Scientist: The target is a Eubacteriales transcriptional regulator, effector binding domain protein.

Target sequence: MDYEIVTLPEKKAAGITARTNNHAPDMGSVIGGLWERFYARGIYASIPADRRGWVLGIYSNYESDENGDYDMTAACEVTDTAGIPEHLSLCTIPAGRYAKFVVKGDVQQALVQFWTELWSLDLKRAFRADFEEYHGIEGRDAEIHVYIGLKE

Starting nanobody, numbered sequentially along the chain: QVQLVESGGGVVQPGRSLRLSCAASGSVDRIRYMGWYRQAPGKQRELVASISVKSGTTNYADSVKGRFTISRDNSKNTMYLQMNSLKPEDTAVYYCYALIVSLSGYYPSNPKEYWGQGTQVTVSS

The two are predicted to dock like this:
């Protein structure tokens, strides 16, 4: 897989969070349910549009590595926290170095394949925060930018 | 493209009812969720009620549960909000909302949202 190393400033995001791990039998329903709630319960729409950036899937608060527990947050990037409903989770994506991957195609197939291949890649991952940045409106022609946090 | 046109707002006394309608046109086959939001002066826009186009599953704000009912007529691409037992606190501009998003498996697409122009509801004695 091809990637570009980029340096990002700190990002703020607002959304809803659930905790899971890659070996849990219910991981799919936890993550899918989180996205369903994010849209069906008006979480996305409740974030003021003038502060709302890209939709993000954020993986954070890792217990260890890809095999341990982590938080998944369905969120939007926000430019500031004023006017964000108090019951939403606020998430900070640390400034630092990231490996940026551009993933294209059917969103389900392409991201499942991406994560599977990533786990085989010998990348110097920090396991602090990783995130998916969703571009486009159609699942079959998706473009997702995936940022993997790097050590140092 | 989706266009949303609200109707049915007005001035009513406390305890009365109103029914809001929202007609959707354009690329309506792609809509996954519809809803009503409201904004009172000096307040942030808040969810009132939402409905899943596919499943019919509804959600309501706590402040309106038991008084308001959201429904949809798929054949007319029209969403309704039946507002019973209206209170002065329900005074706001009510906006129709539609969302296009794909939730296939457990990853979404990027959403596209559409808003109506709003209809005023005023509840005063």
């Amino acid at each position: 897989m091809d990637y570009e190393i980029v340096t990002l400033p700190e990002k703020k995001a607002a959304g809803i969070t659930a905790r899971t791990n890659n070996h849990a039998p219910d991981m799919g329903s936890v993550i899918g349910g989180l996205w369903e709630r994010f849209y069906a319960r008006g979480i996305y729409a409740s974030i003021p549009a003038d502060r709302r950036g890209w939709v993000l899937g954020i993986y954070s608060n890792y217990e260890s590595d890809e095999n341990g527990d982590y938080d998944m947050t369905a969120a939007c990037e926000v430019t500031d926290t004023a006017g964000i409903p108090e019951h939403l989770s606020l998430c900070t994506i640390p400034a630092g170095r990231y490996a940026k991957f551009v993933v294209k195609g059917d969103v389900q197939q392409a991201l499942v394949q991406f994560w599977t291949e990533l786990w085989s890649l010998d990348l110097k991952r920090a396991f602090r925060a990783d995130f998916e940045e969703y571009h486009g409106i159609e699942g079959r022609d998706a473009e997702i930018h995936v940022y993997i946090g790097l050590k140092e | 493209q989706v266009q949303l046109v609200e109707s049915g707002g007005g001035v009513v006394q406390p305890g009365r009812s109103l029914r809001l309608s929202c007609a959707a046109s354009g690329s309506v086959d792609r809509i996954r969720y519809m809803g009503w939001y409201r904004q009172a002066p000096g307040k942030q826009r808040e969810l009132v009620a939402s409905i899943s186009v596919k499943s019919g599953t509804t959600n309501y704000a706590d402040s309106v549960k038991g008084r308001f009912t959201i429904s949809r007529d798929n054949s007319k691409n029209t969403m309704y909000l039946q507002m019973n037992s209206l209170k002065p606190e329900d005074t706001a501009v009510y906006y129709c909302y539609a969302l296009i998003v794909s939730l296939s498996g457990y990853y979404p697409s990027n959403p596209k949202e559409y808003w109506g122009q709003g209809t005023q509801v005023t509840v005063s004695s």

Every structure and binding outcome here is a computed prediction, not a measurement.

Would Y106H, in CDR3, help or hurt the interaction?

Colleague: Neither, really, in the prediction. Like tyrosine, histidine rests against target Gly28 and hydrogen-bonds through its backbone to target Gln108. It also reaches target Ile31, with no clear benefit, so Tyr106 stays.

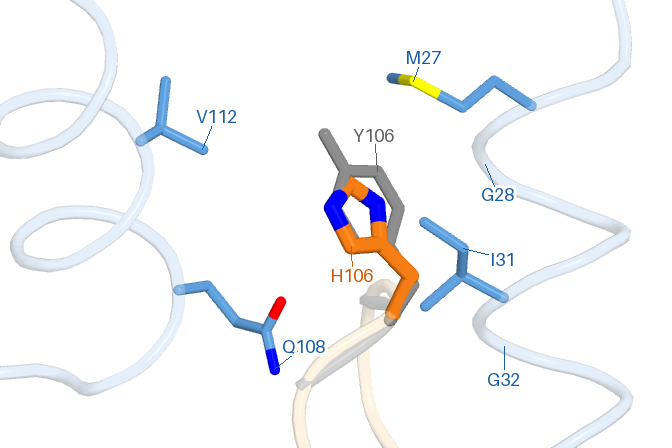
Y106H near target Gly28, Ile31 and Gln108, with the old side chain gray, the new one orange and target residues blue. Throughout, dashed lines are the polar contacts of just the one model drawn; a bond that most other predictions lack is treated as absent in the text.

Scientist: Consider L99Y, in CDR3. Does it raise, lower or preserve binding?

Colleague: It lowers predicted binding sharply. Leu99 sits against target Tyr39, whereas the tyrosine design has no reliable placement on the target. The larger ring may not fit.

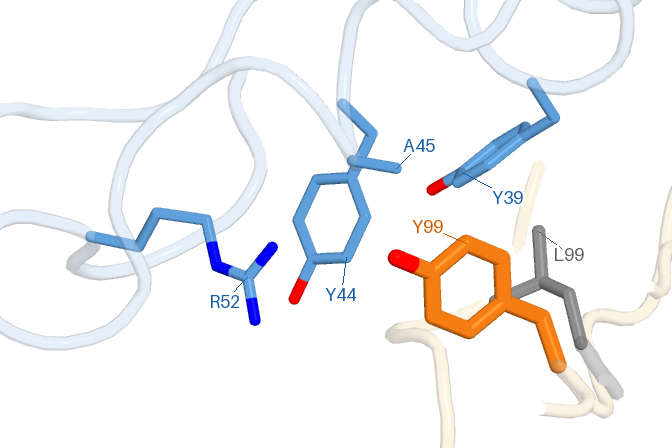
L99Y near target Tyr39 and Tyr44.

Scientist: Does P111V, in CDR3, make this binder stickier?

Colleague: No, it is predicted to be far less sticky. Pro111 nestles against target Tyr39, Tyr44 and Val55. Valine loses Val55, and contacts shift at binder Leu103 and Ser104, suggesting that proline's rigid ring shapes the loop.

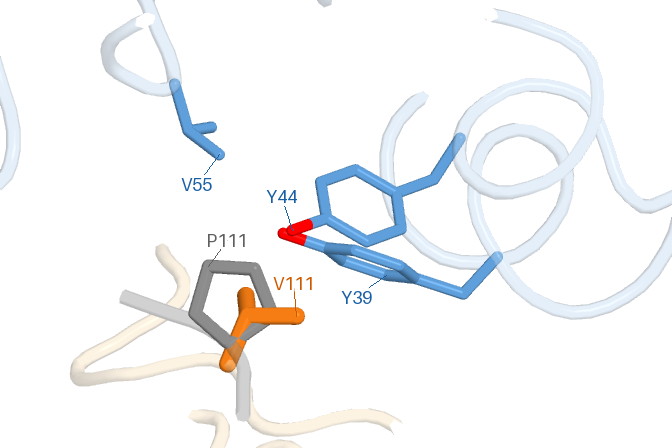
P111V near target Tyr39, Tyr44 and Val55.

Scientist: Would R30K, in CDR1, help or hurt?

Colleague: Neither, as modelled. Arg30 forms a salt bridge with target Glu138, while lysine makes no lasting contact. That bridge apparently contributes little.

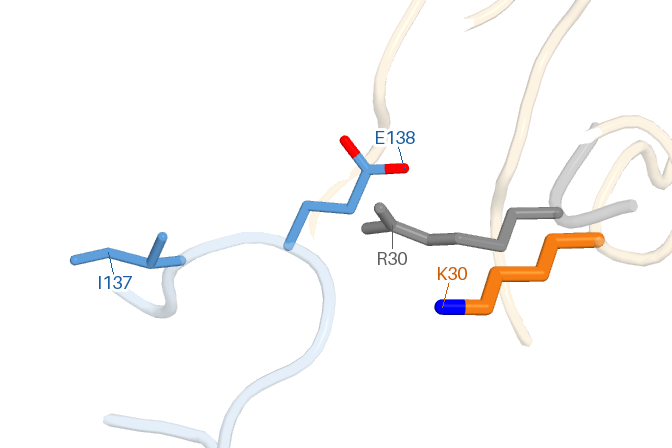
R30K near target Ile137 and Glu138.

Scientist: Consider S109G, in CDR3. What happens to binding?

Colleague: Predicted binding is preserved. Ser109 only grazes target Tyr39 and the Ile137 to Gly139 stretch, and glycine just brushes Tyr39, so there seems little to lose.

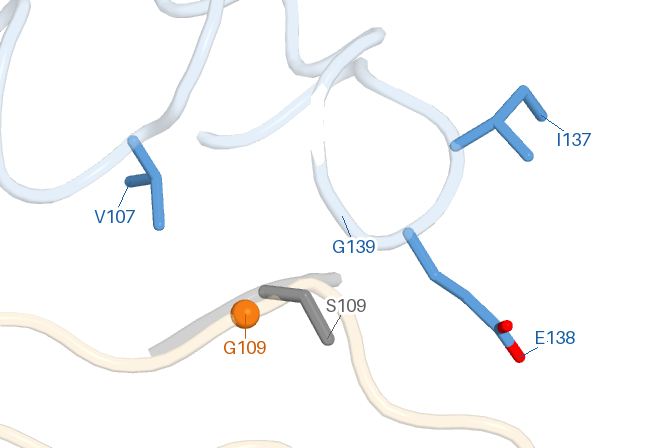
S109G near target Ile137, Glu138 and Gly139.

Scientist: Does Y97A, at the base of CDR3, make it stickier?

Colleague: No, less sticky in the prediction. Tyr97 lies against target Ala45. Alanine keeps no stable contact, probably because it is too short.

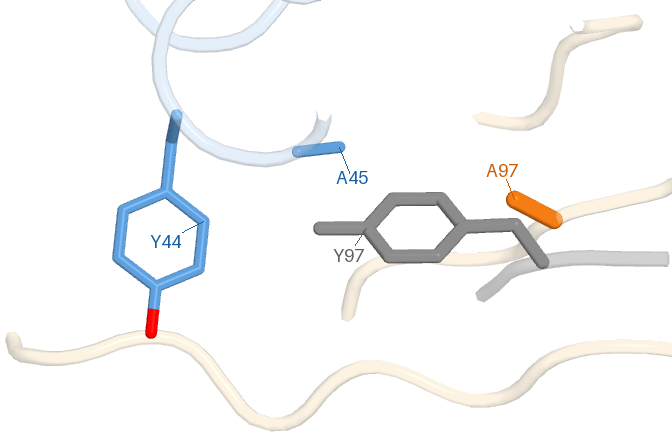
Y97A near target Tyr44 and Ala45.

Scientist: Would R32Y, in CDR1, help or hurt?

Colleague: It is predicted to hurt badly. Arg32 only skims target Glu36, while tyrosine settles against target Ala40. However, binder Ser50 loses its hydrogen bond to that alanine's backbone, and binder Tyr33 and Tyr37 leave target Tyr39 and Ala45, respectively. The ring seems to displace its neighbours.

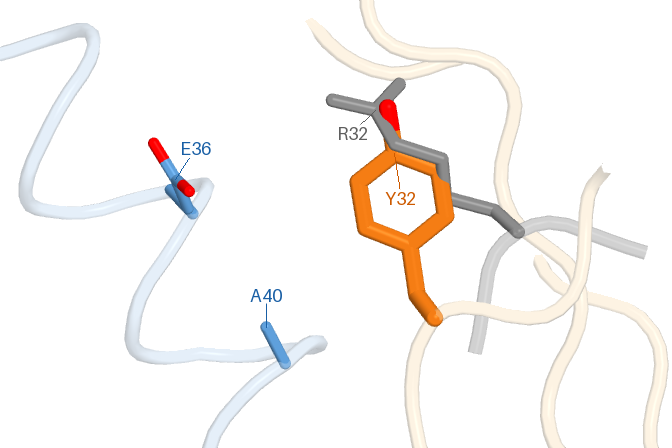
R32Y near target Glu36 and Ala40.

Scientist: Consider V101I, in CDR3. Does it raise, lower or preserve binding?

Colleague: It lowers predicted binding. Both side chains meet target Tyr39. Despite gains elsewhere, binder Leu103 leaves target Glu36 and Tyr39, and binder Ser104 loses its backbone hydrogen bond to target Gln108. The extra carbon may crowd the loop.

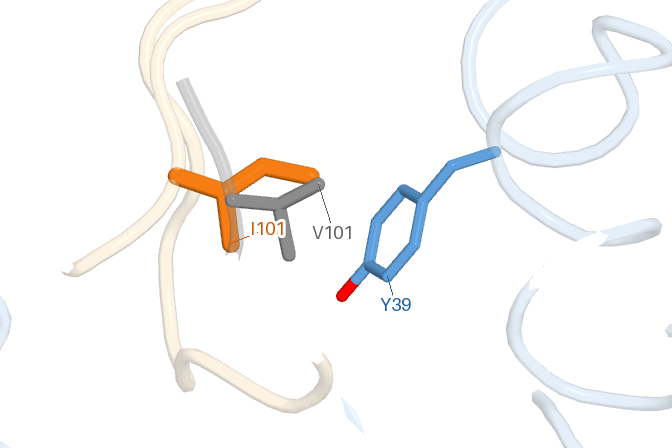
V101I near target Tyr39.

Scientist: Does Y97K make it stickier?

Colleague: No, far less sticky, as modelled. Tyrosine covers target Ala45, but with lysine no dependable bound arrangement emerges. Alongside the alanine result, this suggests the spot needs a broad, uncharged surface.

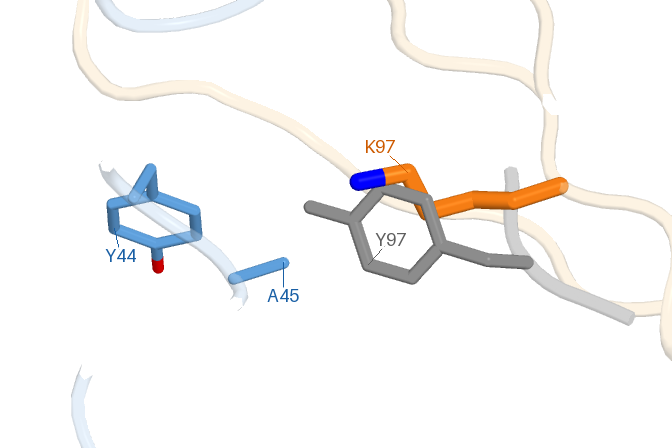
Y97K near target Tyr44 and Ala45.

Scientist: Would N110R, in CDR3, help or hurt?

Colleague: Help, the prediction says, and this replaces the starting nanobody as the best design so far. Asn110 touches only target His135. Arginine keeps that, reaches target Trp54 and Ile137, and adds a backbone-to-backbone hydrogen bond with target Gly136. Its longer reach plausibly outweighs the losses, which include the backbone bonds from binder Ser104 and Tyr107 to target Gln108.

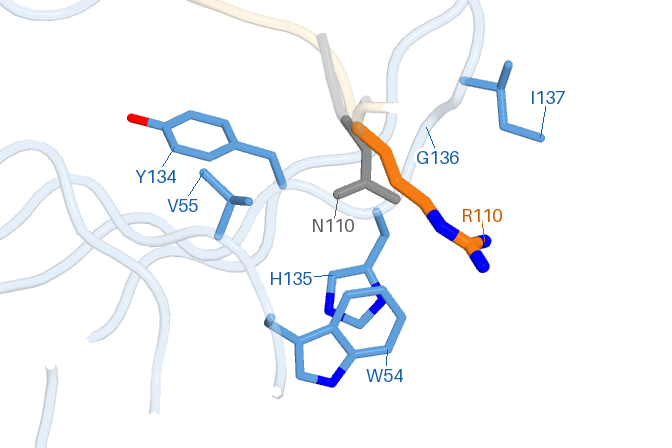
N110R near target Trp54, His135, Gly136 and Ile137.

Scientist: Consider adding S52N, in CDR2. Does it raise, lower or preserve binding?

Colleague: It raises predicted binding and is carried forward with N110R. Ser52 has no regular partner, whereas asparagine hydrogen-bonds to target Glu36. Its amide likely spans a gap that serine cannot.

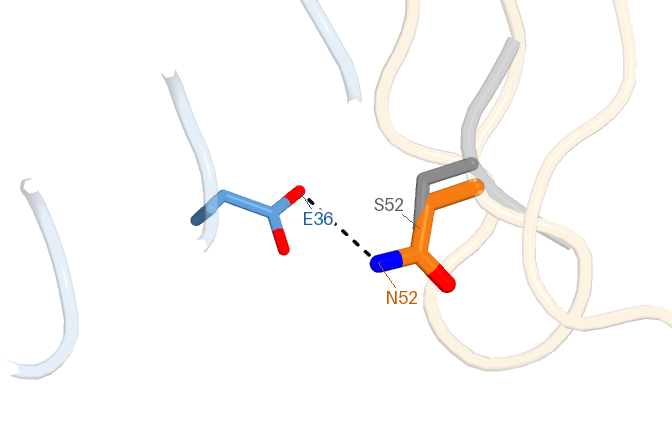
S52N near target Glu36.

Scientist: Does Y33R, in CDR1, make that design stickier?

Colleague: No, it is predicted to be far less sticky. Tyr33 hydrogen-bonds to target Glu36 and lies across Glu36, Tyr39 and Ala40. Arginine instead bonds to the target's Ala40 backbone and touches Gly42. New framework hydrogen bonds appear, but binder Ser50 and Asn52 lose theirs, and binder Leu47 leaves target Arg41. The ring may keep this face aligned.

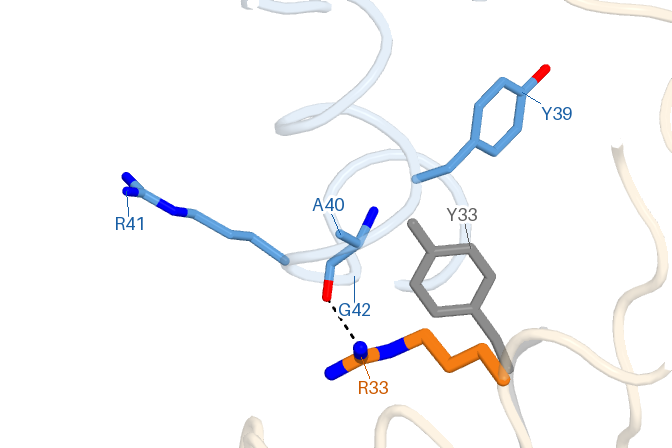
Y33R near target Tyr39, Ala40 and Gly42, with the old binder laid onto the new pose.

Scientist: Would P111Y help or hurt?

Colleague: Hurt, and greatly, in the prediction. Of proline's target partners, tyrosine keeps only Tyr44, and binder Arg110 loses target Trp54 and Gly136. As with valine, removing proline seems to distort the loop.

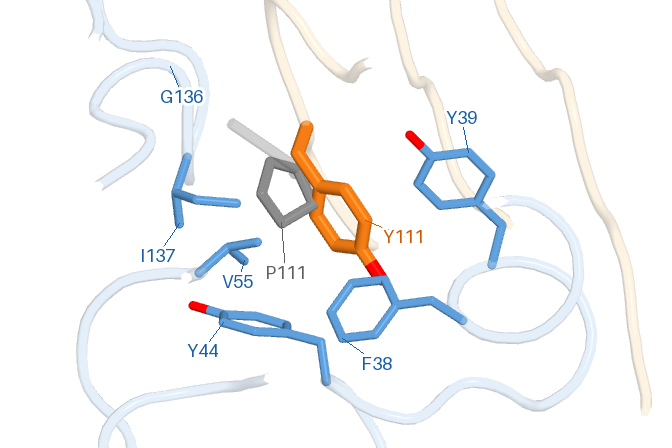
P111Y near target Tyr39, Tyr44, Val55 and Gly136.

Scientist: Consider Y107K, in CDR3. What happens to binding?

Colleague: Predicted binding rises, so it joins N110R and S52N in the best design so far. Tyr107 leans on target Val107, Gln108, Leu111 and Glu132. Lysine keeps Leu111, meets target Tyr134, hydrogen-bonds to target Tyr59 and forms a salt bridge with Glu132. A hydrocarbon stem with a positive tip appears to suit this partly oily, partly acidic site.

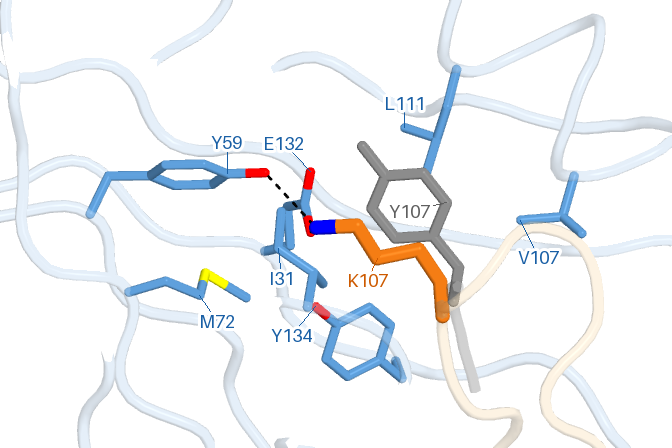
Y107K near target Tyr59, Leu111, Glu132 and Tyr134.

Scientist: Does S104N, in CDR3, make it stickier?

Colleague: No, about equally sticky, as modelled, so serine stays. It only brushes target Asp106 and Val107, and asparagine merely grazes Val107.

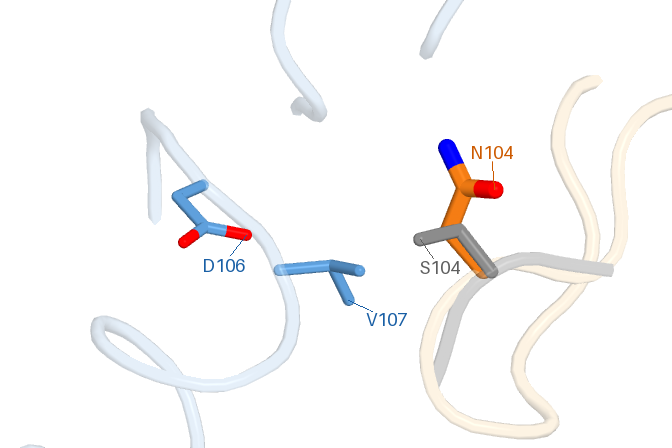
S104N near target Asp106 and Val107.

Scientist: Would Y33F help or hurt?

Colleague: Neither, in the prediction, and Tyr33 remains. Phenylalanine gives up the hydrogen bond to target Glu36 but still covers Glu36, Tyr39 and Ala40. Given the arginine result, the ring seems to matter more than the hydroxyl.

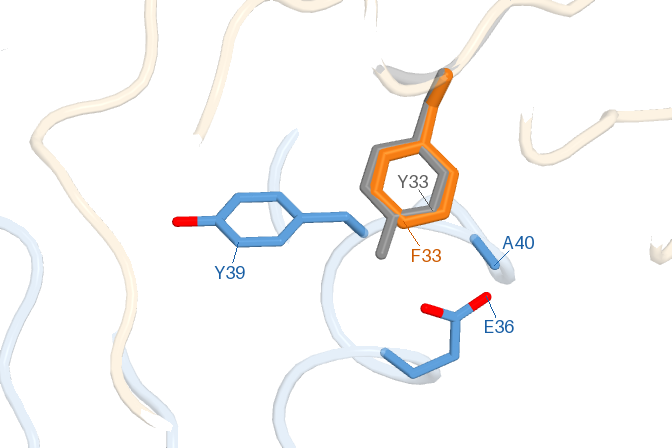
Y33F near target Glu36, Tyr39 and Ala40.

Scientist: Consider G105T, in CDR3. Does it raise, lower or preserve binding?

Colleague: It lowers predicted binding. Gly105 hardly meets target Val107 and Gln108. Threonine hydrogen-bonds to Gln108, and the backbone of binder Tyr106 gains a bond to target Trp35. These gains don't explain the decline; perhaps the loop needs a bend that glycine allows.

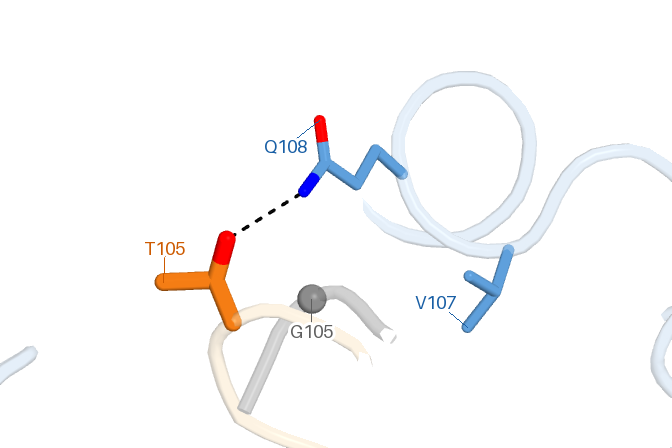
G105T near target Val107 and Gln108.

Scientist: Which design is best overall?

Colleague: The one carrying S52N, Y107K and N110R. It is predicted to bind far better than the start, with a confidently modelled interface.

Its sequence: QVQLVESGGGVVQPGRSLRLSCAASGSVDRIRYMGWYRQAPGKQRELVASINVKSGTTNYADSVKGRFTISRDNSKNTMYLQMNSLKPEDTAVYYCYALIVSLSGYKPSRPKEYWGQGTQVTVSS

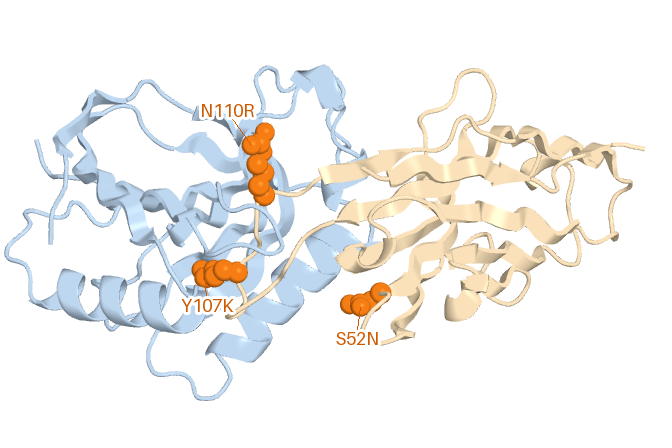
The whole final complex, with the target pale blue, the binder pale orange and the side chains changed by S52N, Y107K and N110R as orange spheres.

Scientist: What does this target want from a binder?

Colleague: The predictions favor a snug, largely nonpolar fit over target Trp35, Tyr39, Tyr44 and Ala45. The binder supplies it with aromatic rings at 33, 37 and 97, aliphatic Leu99, Val101 and Leu103, and prolines at 108 and 111.

Around that core, they favor polar side chains long enough to reach a partner: binder Asn52 for target Glu36, Lys107 for target Glu132 and Tyr59, and Arg110 along target Trp54 and His135. Binder Ser50 and Glu113 also bond to target Ala40 and Arg52, though no substitution tests them.

They disfavor extra bulk at binder positions 99 and 101, tyrosine at 32, swapping the ring at 33 or 97 for a positive charge, shrinking 97, and replacing Gly105 or Pro111. A new contact is no guarantee of better predicted binding, especially when it unsettles the fit around target Tyr39.